# Changing a minibinder against an Actinomycetes phosphatidylethanolamine-binding protein

The surface this minibinder covers has two parts. One is a leucine-rich helix near the target's N-terminus, with a phenylalanine just beyond it. The other is a patch formed mostly by loops, where hydrophobic side chains sit alongside an arginine. The target is a phosphatidylethanolamine-binding protein from Actinomycetes, and the binder is a helical protein of 63 residues.

Target sequence: MPLLGKLLRRFRASEARSPLSRPEYSGGAAIEVTSPAFTDGAAIPQKHAGKGVGDNVSPALQWTGVPADAKQLVLIMDDLDVPMPKPLMHTIAVLEPDLGGLAEGELKPGTAGVRLVKAFGDTYVGPRPIPGHGPHHYRFSVFALDHRIGDDVADHNALLSAMTGHVVARGALTGTYER

Starting binder: GTEELERVFAEILRKGKPDQVYRAKVIAGEFHLKSEFTDSPRIKRMLYRKHLAALKEILREVN

Predicted structure:
């Protein structure tokens, strides 16, 4: 019986407490993010759930609206509903700006034009919400930057620092998963 | 395995003042997150003992 999840059911992260909600990351333009695997607000298929729940295979993603002069893209996947004060960044990838999407399973080390930066995971970490806690919203955000992100950016704190003041567009696709 | 932690947490939720309840929720959420994302049984046991002890400290304040 998933008693702990039920006891924590109303304790959920506040998106307002996310660093990504600060004005310096809002940008001036919108990016549209979509997936053939799920529509915005809909359930994420089990194959994309994390190890031990699904196959930990990243969903295919596509996006439009990246400004032509963007120098870098950053993809951040976060769980907006973890039973913690602020959302949990599962995965961070620095992407080449000419990429218009990622195929299924491509959010991993070795994919051309994709560099993983350490977050909670150092690769795609799919949904594994606490059983009995209700649905969690998993957000796949794409940010366009006006400068490149150096290879010395090794973790989420360094990434956020490097993004400060440089976001020119952003958008997200959000799906749900529940256990 | 986590039955005692769940019982202590539930008791704090029933009896605690708002600040005690909030602190307990943070401890329980942290326990779940850290325990779920390690495969080491030794680390899982260490996390369990640490977080249970912290919750018991709050329960003593409640009582």
């Amino acid at each position: 019986m998933p008693l702990l999840g039920k006891l924590l059911r109303r304790f959920r992260a506040s998106e307002a407490r996310s660093p990504l909600s600060r004005p310096e990351y809002s940008g001036g333009a919108a990016i549209e993010v979509t997936s053939p695997a799920f529509t915005d607000g809909a359930a994420i298929p089990q194959k994309h759930a994390g190890k031990g729940v699904g196959d930990n295979v990243s969903p295919a993603l596509q996006w439009t609206g990246v400004p032509a002069d963007a120098k870098q893209l950053v993809l951040i996947m976060d769980d907006l509903d973890v039973p913690m004060p602020k959302p949990l960044m599962h995965t961070i990838a620095v992407l080449e700006p000419d990429l218009g999407g990622l195929a299924e399973g491509e959010l991993k080390p070795g994919t051309a034009g994709v560099r993983l930066v350490k977050a909670f995971g150092d690769t795609y970490v799919g949904p594994r919400p606490i059983p009995g806690h209700g649905p969690h919203h998993y957000r796949f955000s794409v940010f366009a930057l006006d400068h490149r992100i150096g290879d010395d950016v090794a973790d989420h704190n360094a990434l956020l620092s490097a993004m400060t003041g440089h976001v020119v567009a952003r958008g997200a696709l959000t799906g749900t998963y529940e256990r | 395995g986590t039955e005692e932690l769940e019982r202590v947490f539930a008791e704090i939720l029933r009896k605690g003042k708002p600040d005690q309840v909030y602190r307990a929720k943070v401890i329980a959420g942290e326990f779940h997150l850290k325990s779920e994302f390690t495969d080491s049984p030794r680390i899982k046991r260490m996390l369990y003992r640490k977080h249970l002890a912290a919750l018991k400290e709050i329960l003593r304040e409640v009582n």

At the start, the binder's first helix lies against target Leu3, Leu4, Leu7 and Leu8. Its second helix shares some of those leucines and reaches across to target Phe11, Phe120 and Arg128. Each candidate is made from the best design so far, called the baseline, and compared with it. All structures and outcomes here are computed predictions, plausible but untested by experiment.

1. E6P+A28I is predicted to be very harmful. In the baseline, binder Glu6 in the first helix rests on target Leu3, and binder Ala28 in the second rests on target Leu8. The candidate cannot be placed reliably on the target. Proline may disrupt the helix, or isoleucine may crowd a space that fits alanine, but the two effects cannot be separated.

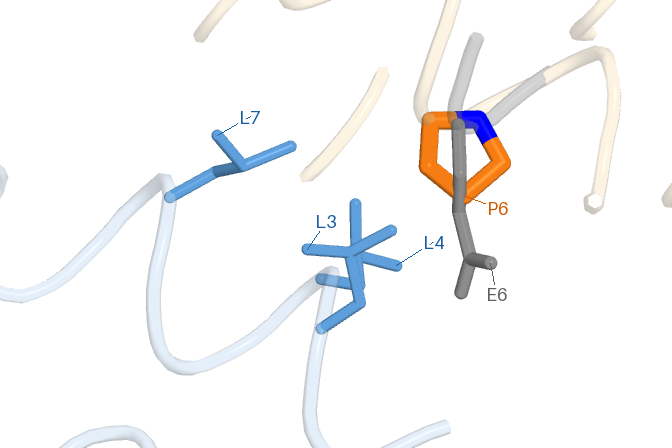
The E6P change near target Leu3, Leu4 and Leu7, with the old side chain in gray, the new one in orange and target residues in blue. Here and below, any dashes link polar atoms that lie close in one sampled model; the text follows the consensus of the predictions, so the two can differ.

2. V21A+E36D+R42E comes out ahead in the prediction and becomes the baseline. Binder positions 21 and 42, in the second and third helices, make no lasting target contact before or after. In the second helix, Asp36 keeps the backbone hydrogen bond and salt bridge that Glu36 makes with target Arg128, but gives up the salt bridge to target Arg179. The shorter acid evidently still reaches Arg128, though the contacts do not explain the gain.

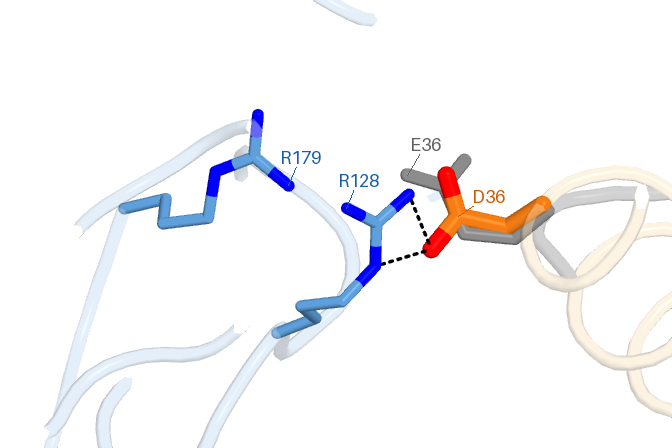
The E36D change beside target Arg128 and Arg179.

3. With K25W+F37E, predicted binding is far weaker. Both positions lie in the binder's second helix, where Lys25 leans on target Leu8 and Phe11, and Phe37 meets target Phe120. No trustworthy arrangement emerges for the new complex. Putting a charge against Phe120 is a plausible cost, although the bulky tryptophan could also contribute.

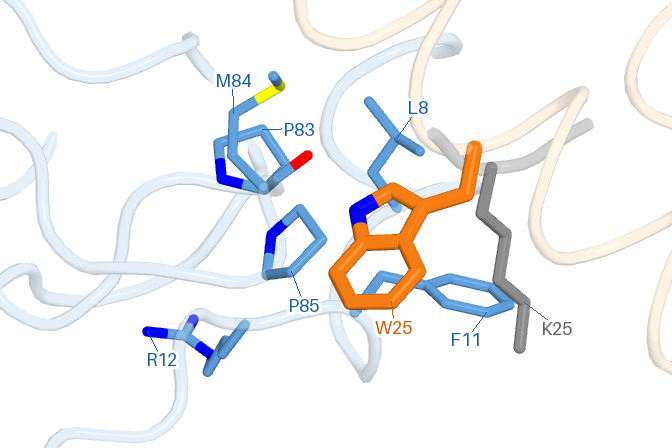
The K25W change with target Leu8, Phe11, Arg12 and the loop from Pro83 to Pro85.

4. F9Y+F37M is a much poorer predicted binder. In the baseline, Phe9 of the binder's first helix nestles among target Leu4, Leu7 and Leu8, while binder Phe37 touches target Phe120. The candidate's position is too uncertain to show new contacts. Tyrosine may bring a hydroxyl into an oily site that offers it no partner, and methionine gives up ring-to-ring packing.

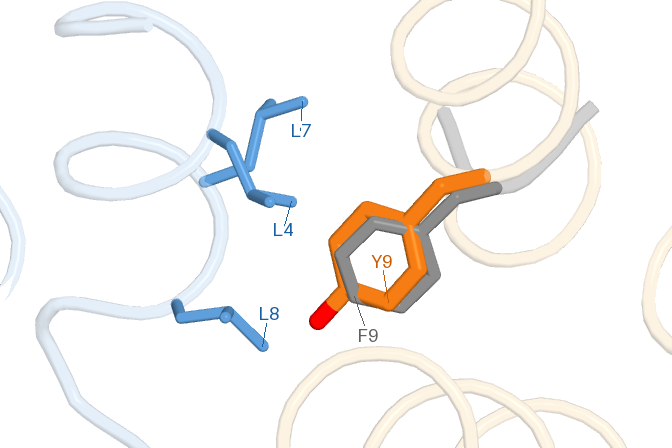
The F9Y change among target Leu4, Leu7 and Leu8.

5. E6R+L13M+L33V is predicted to diminish binding sharply. Binder position 6 moves from target Leu3 to Leu4. Target Leu7 loses its contacts with binder position 13 and the unchanged Ala10. In the second helix, Val33 keeps target Met84 and Phe120 but trades Leu88 for Pro83. Looser packing along either helix could account for the result.

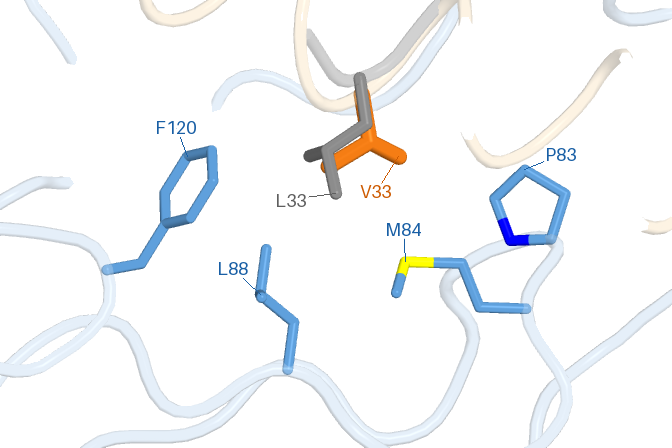
The L33V change with target Pro83, Met84, Leu88 and Phe120.

6. F9A+D36A+F37I falls far behind in the prediction. Binder Ala9 no longer reaches the target leucines that Phe9 covers. Ala36 retains the backbone hydrogen bond to target Arg128 but has no charge for a salt bridge, and Ile37 still meets target Phe120. The missing leucine packing and lost charge pair are both likely costs.

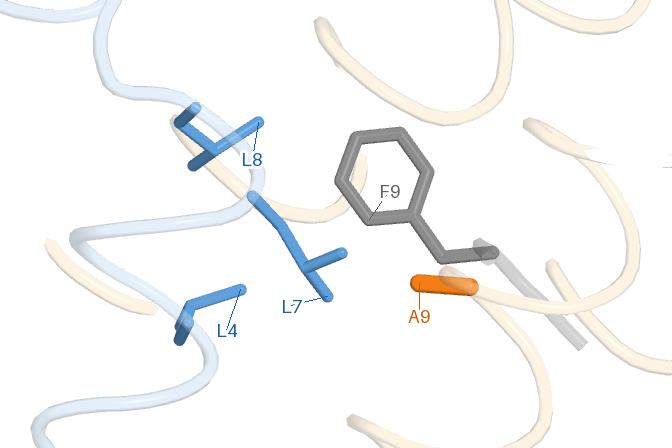
The F9A change facing target Leu4, Leu7 and Leu8.

7. E6F alone makes predicted binding much weaker. The new ring keeps the glutamate's contact with target Leu3 and adds Leu7, while binder Ala10 loses Leu7 and binder Asp36 gains a salt bridge to target Arg179. These contacts do not readily explain so large a drop. The lesson is that a position beside leucines does not automatically benefit from a hydrophobic side chain.

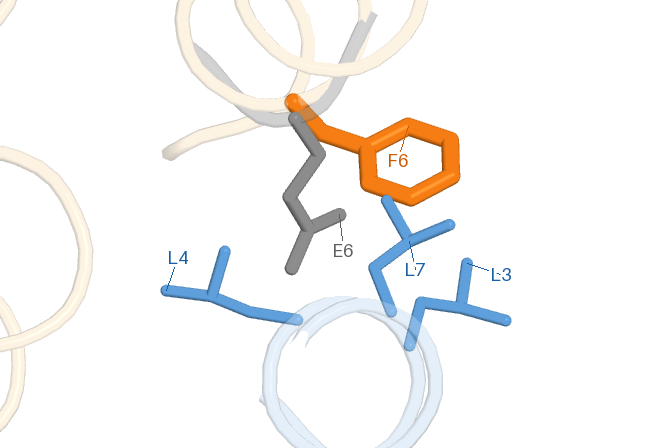
The E6F change next to target Leu3, Leu4 and Leu7.

8. E6Q+F9W+F37E is predicted to be highly harmful. It replaces the binder residues lying on target Leu3, on the neighboring leucines and on Phe120, and the model finds no dependable fit. Glutamine removes a charge, tryptophan may overfill the space between the leucines, and glutamate is a poor match for an aromatic ring. Any of these could matter.

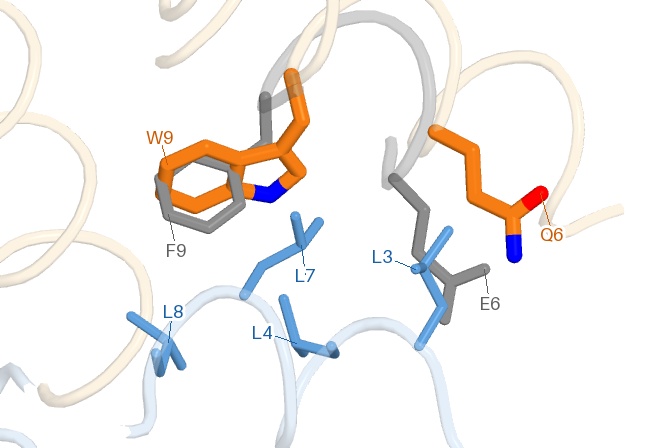
The F9W and E6Q changes, laid onto the baseline's pose, with target Leu3, Leu4, Leu7 and Leu8.

9. F9M+L13K comes out behind in the prediction. Binder Met9 only grazes target Leu7 and Leu8 and misses Leu4. Lys13 replaces leucine's packing on target Leu7 with a hydrogen bond to its backbone. Nearby, binder Leu5 picks up target Leu4, and binder Glu6 gains Leu7 as Ala10 loses it. The new contacts apparently do not repay the hydrophobic packing given up.

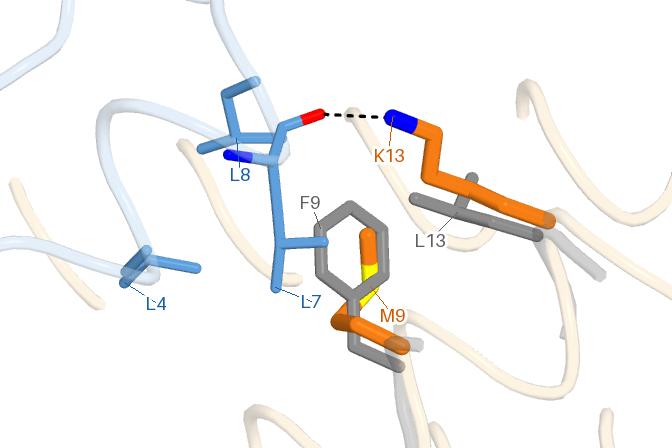
The F9M and L13K changes along target Leu4, Leu7 and Leu8.

10. E6Y+A10L+D36L gives a far poorer predicted binder. Binder Tyr6 and Leu10 keep their predecessors' partners, target Leu3 and Leu7. Leu36 holds the backbone hydrogen bond to target Arg128 but exchanges the salt bridge for contact with Ile130. Binder His32 gains target Leu4, while binder Leu13, Ala28 and Leu33 lose target Leu7, Leu8 and Met84, respectively. Added bulk may be shifting the interface, on top of the lost charge pair.

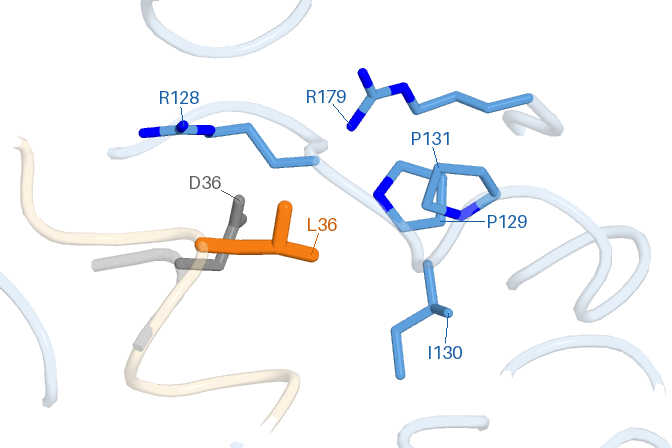
The D36L change with target Arg128, Pro129, Ile130, Pro131 and Arg179.

11. D39L is predicted to diminish binding greatly. This binder loop position has no stable target contact with either side chain, yet its neighbors move. Binder Asp36 loses its backbone hydrogen bond to target Arg128, and binder Phe37 leaves target Phe120 for Lys51. Aspartate often stabilizes turns, so Asp39 may help hold the end of the second helix in place.

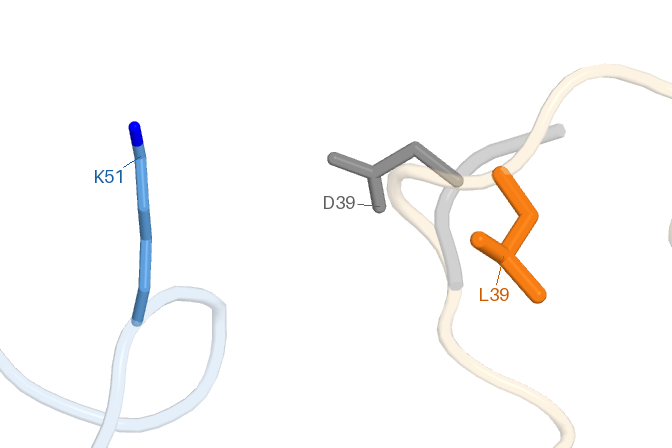
The D39L change, shown with target Lys51.

12. For E6Y+Y22F+H32F, predicted binding is much weaker. In the baseline, binder Glu6 touches target Leu3, while Tyr22 and His32 in the second helix touch target Phe11 and Ile130. Where the candidate sits is unresolved. Every change makes its side chain less polar, but given the result for E6F, a ring at position 6 might be enough to explain the loss.

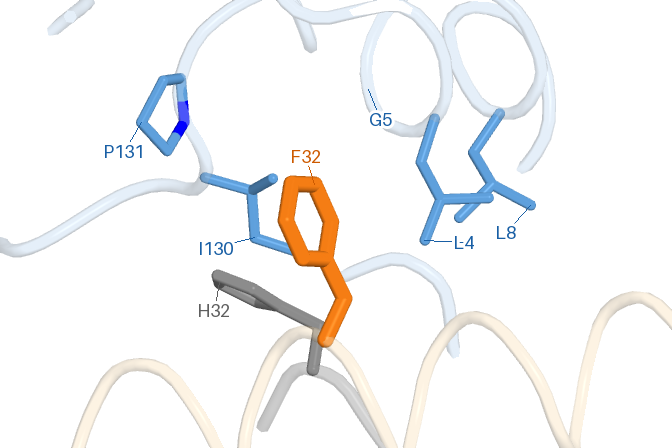
The H32F change with target Leu4, Gly5, Leu8, Ile130 and Pro131.

13. T2I+T38S is predicted to be helpful, and both changes are carried forward. Neither loop threonine of the binder has a persistent target contact, nor does Ser38. Ile2 brushes target Leu4, and binder Glu6 gains a hydrogen bond to the backbone of that leucine. Isoleucine may help seat the start of the first helix, although the serine cannot be ruled out as the cause.

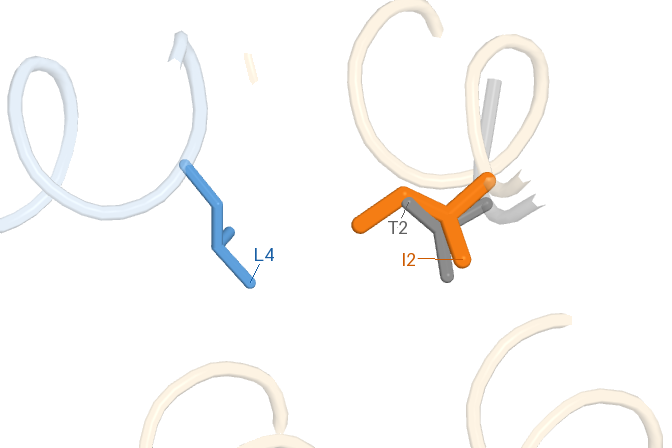
The T2I change beside target Leu4.

14. I2F+Y22W lands far behind the new baseline in the prediction. Binder Phe2 loses isoleucine's light touch on target Leu4. Trp22 keeps tyrosine's contact with target Phe11 and adds Pro85. Either larger side chain may fit awkwardly, but these modest contact differences leave the size of the drop unexplained.

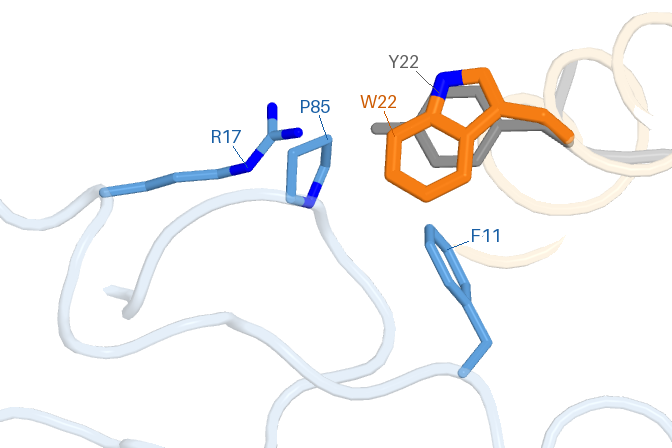
The Y22W change with target Phe11, Arg17 and Pro85.

15. I2V+L13F is a much poorer predicted binder. In the baseline, binder Ile2 skims target Leu4 and binder Leu13 sits against target Leu7. The candidate settles into no convincing position. Valine has less reach, and a rigid phenylalanine ring may not fit where leucine does.

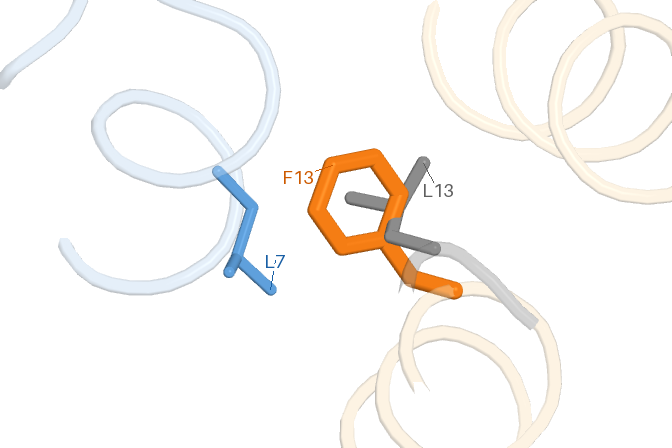
The L13F change next to target Leu7.

16. K25F is predicted to boost binding, and it joins the baseline. Binder Phe25 contacts target Leu8 and Phe11 just as lysine does, while binder Ala28 loses Leu8. With the partners unchanged, the likely explanation is chemistry: an aromatic ring suits these hydrophobic residues better than a flexible chain with a charged tip.

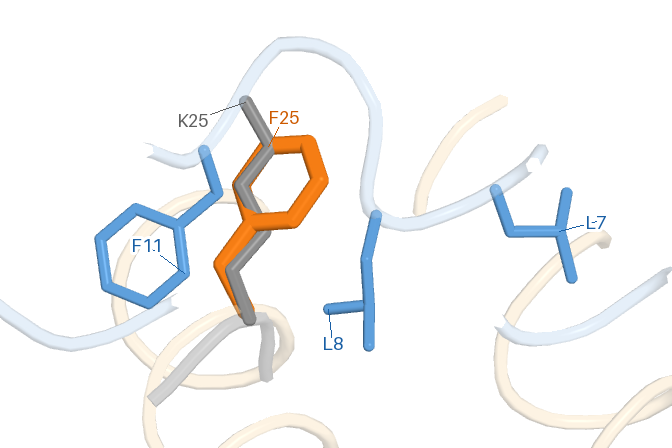
The K25F change with target Leu7, Leu8 and Phe11.

The best design overall is candidate 16, which carries T2I+V21A+K25F+E36D+T38S+R42E. It is a far better predicted binder than the starting design, and its interface is modelled with confidence.

Final binder: GIEELERVFAEILRKGKPDQAYRAFVIAGEFHLKSDFSDSPEIKRMLYRKHLAALKEILREVN

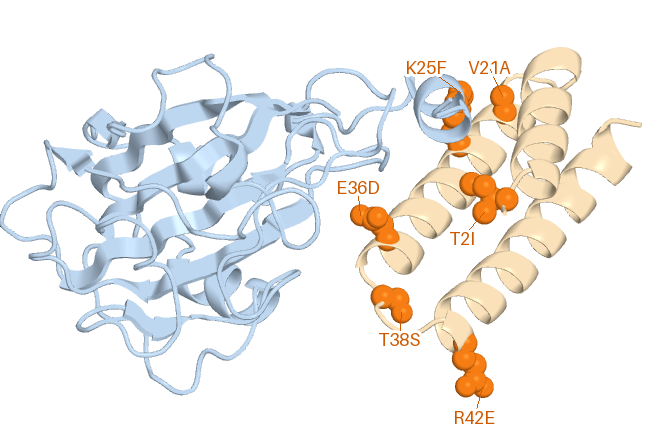
The whole final complex, with the target in pale blue, the binder in pale orange and side chains that differ from the start as orange spheres.

On the target's N-terminal helix, the predictions favor a closely fitted hydrophobic cover. Binder Phe9 sits among target Leu4, Leu7 and Leu8, supported by binder Ile2 and Phe31 on Leu4, and Ala10 and Leu13 on Leu7. Phenylalanine at binder position 25 spans target Leu8 and Phe11 and is the only gain traced to a single change. Binder Tyr22 and Val26 also meet Phe11, with the tyrosine hydrogen bonding to target Arg17. The exception is binder position 6, where the favored side chain is glutamate, lying on target Leu3 and bonding to the backbone of Leu4.

On the loop patch, the favored design has an acid at position 36 paired with target Arg128. Binder Leu33 covers target Leu88 and Phe120, binder Phe37 lays its ring on target Phe120, Val125 and Arg128, and binder His32 meets target Ile130. Binder Asp39 is worth keeping even though it has no direct partner.

The clearest things to avoid are phenylalanine at position 6 and leucine at 39, each predicted to be very harmful on its own. Every candidate that replaces binder Phe9, Leu13, Leu33 or Phe37, or removes the acid at 36, also comes out behind in the prediction, though always in company with other changes.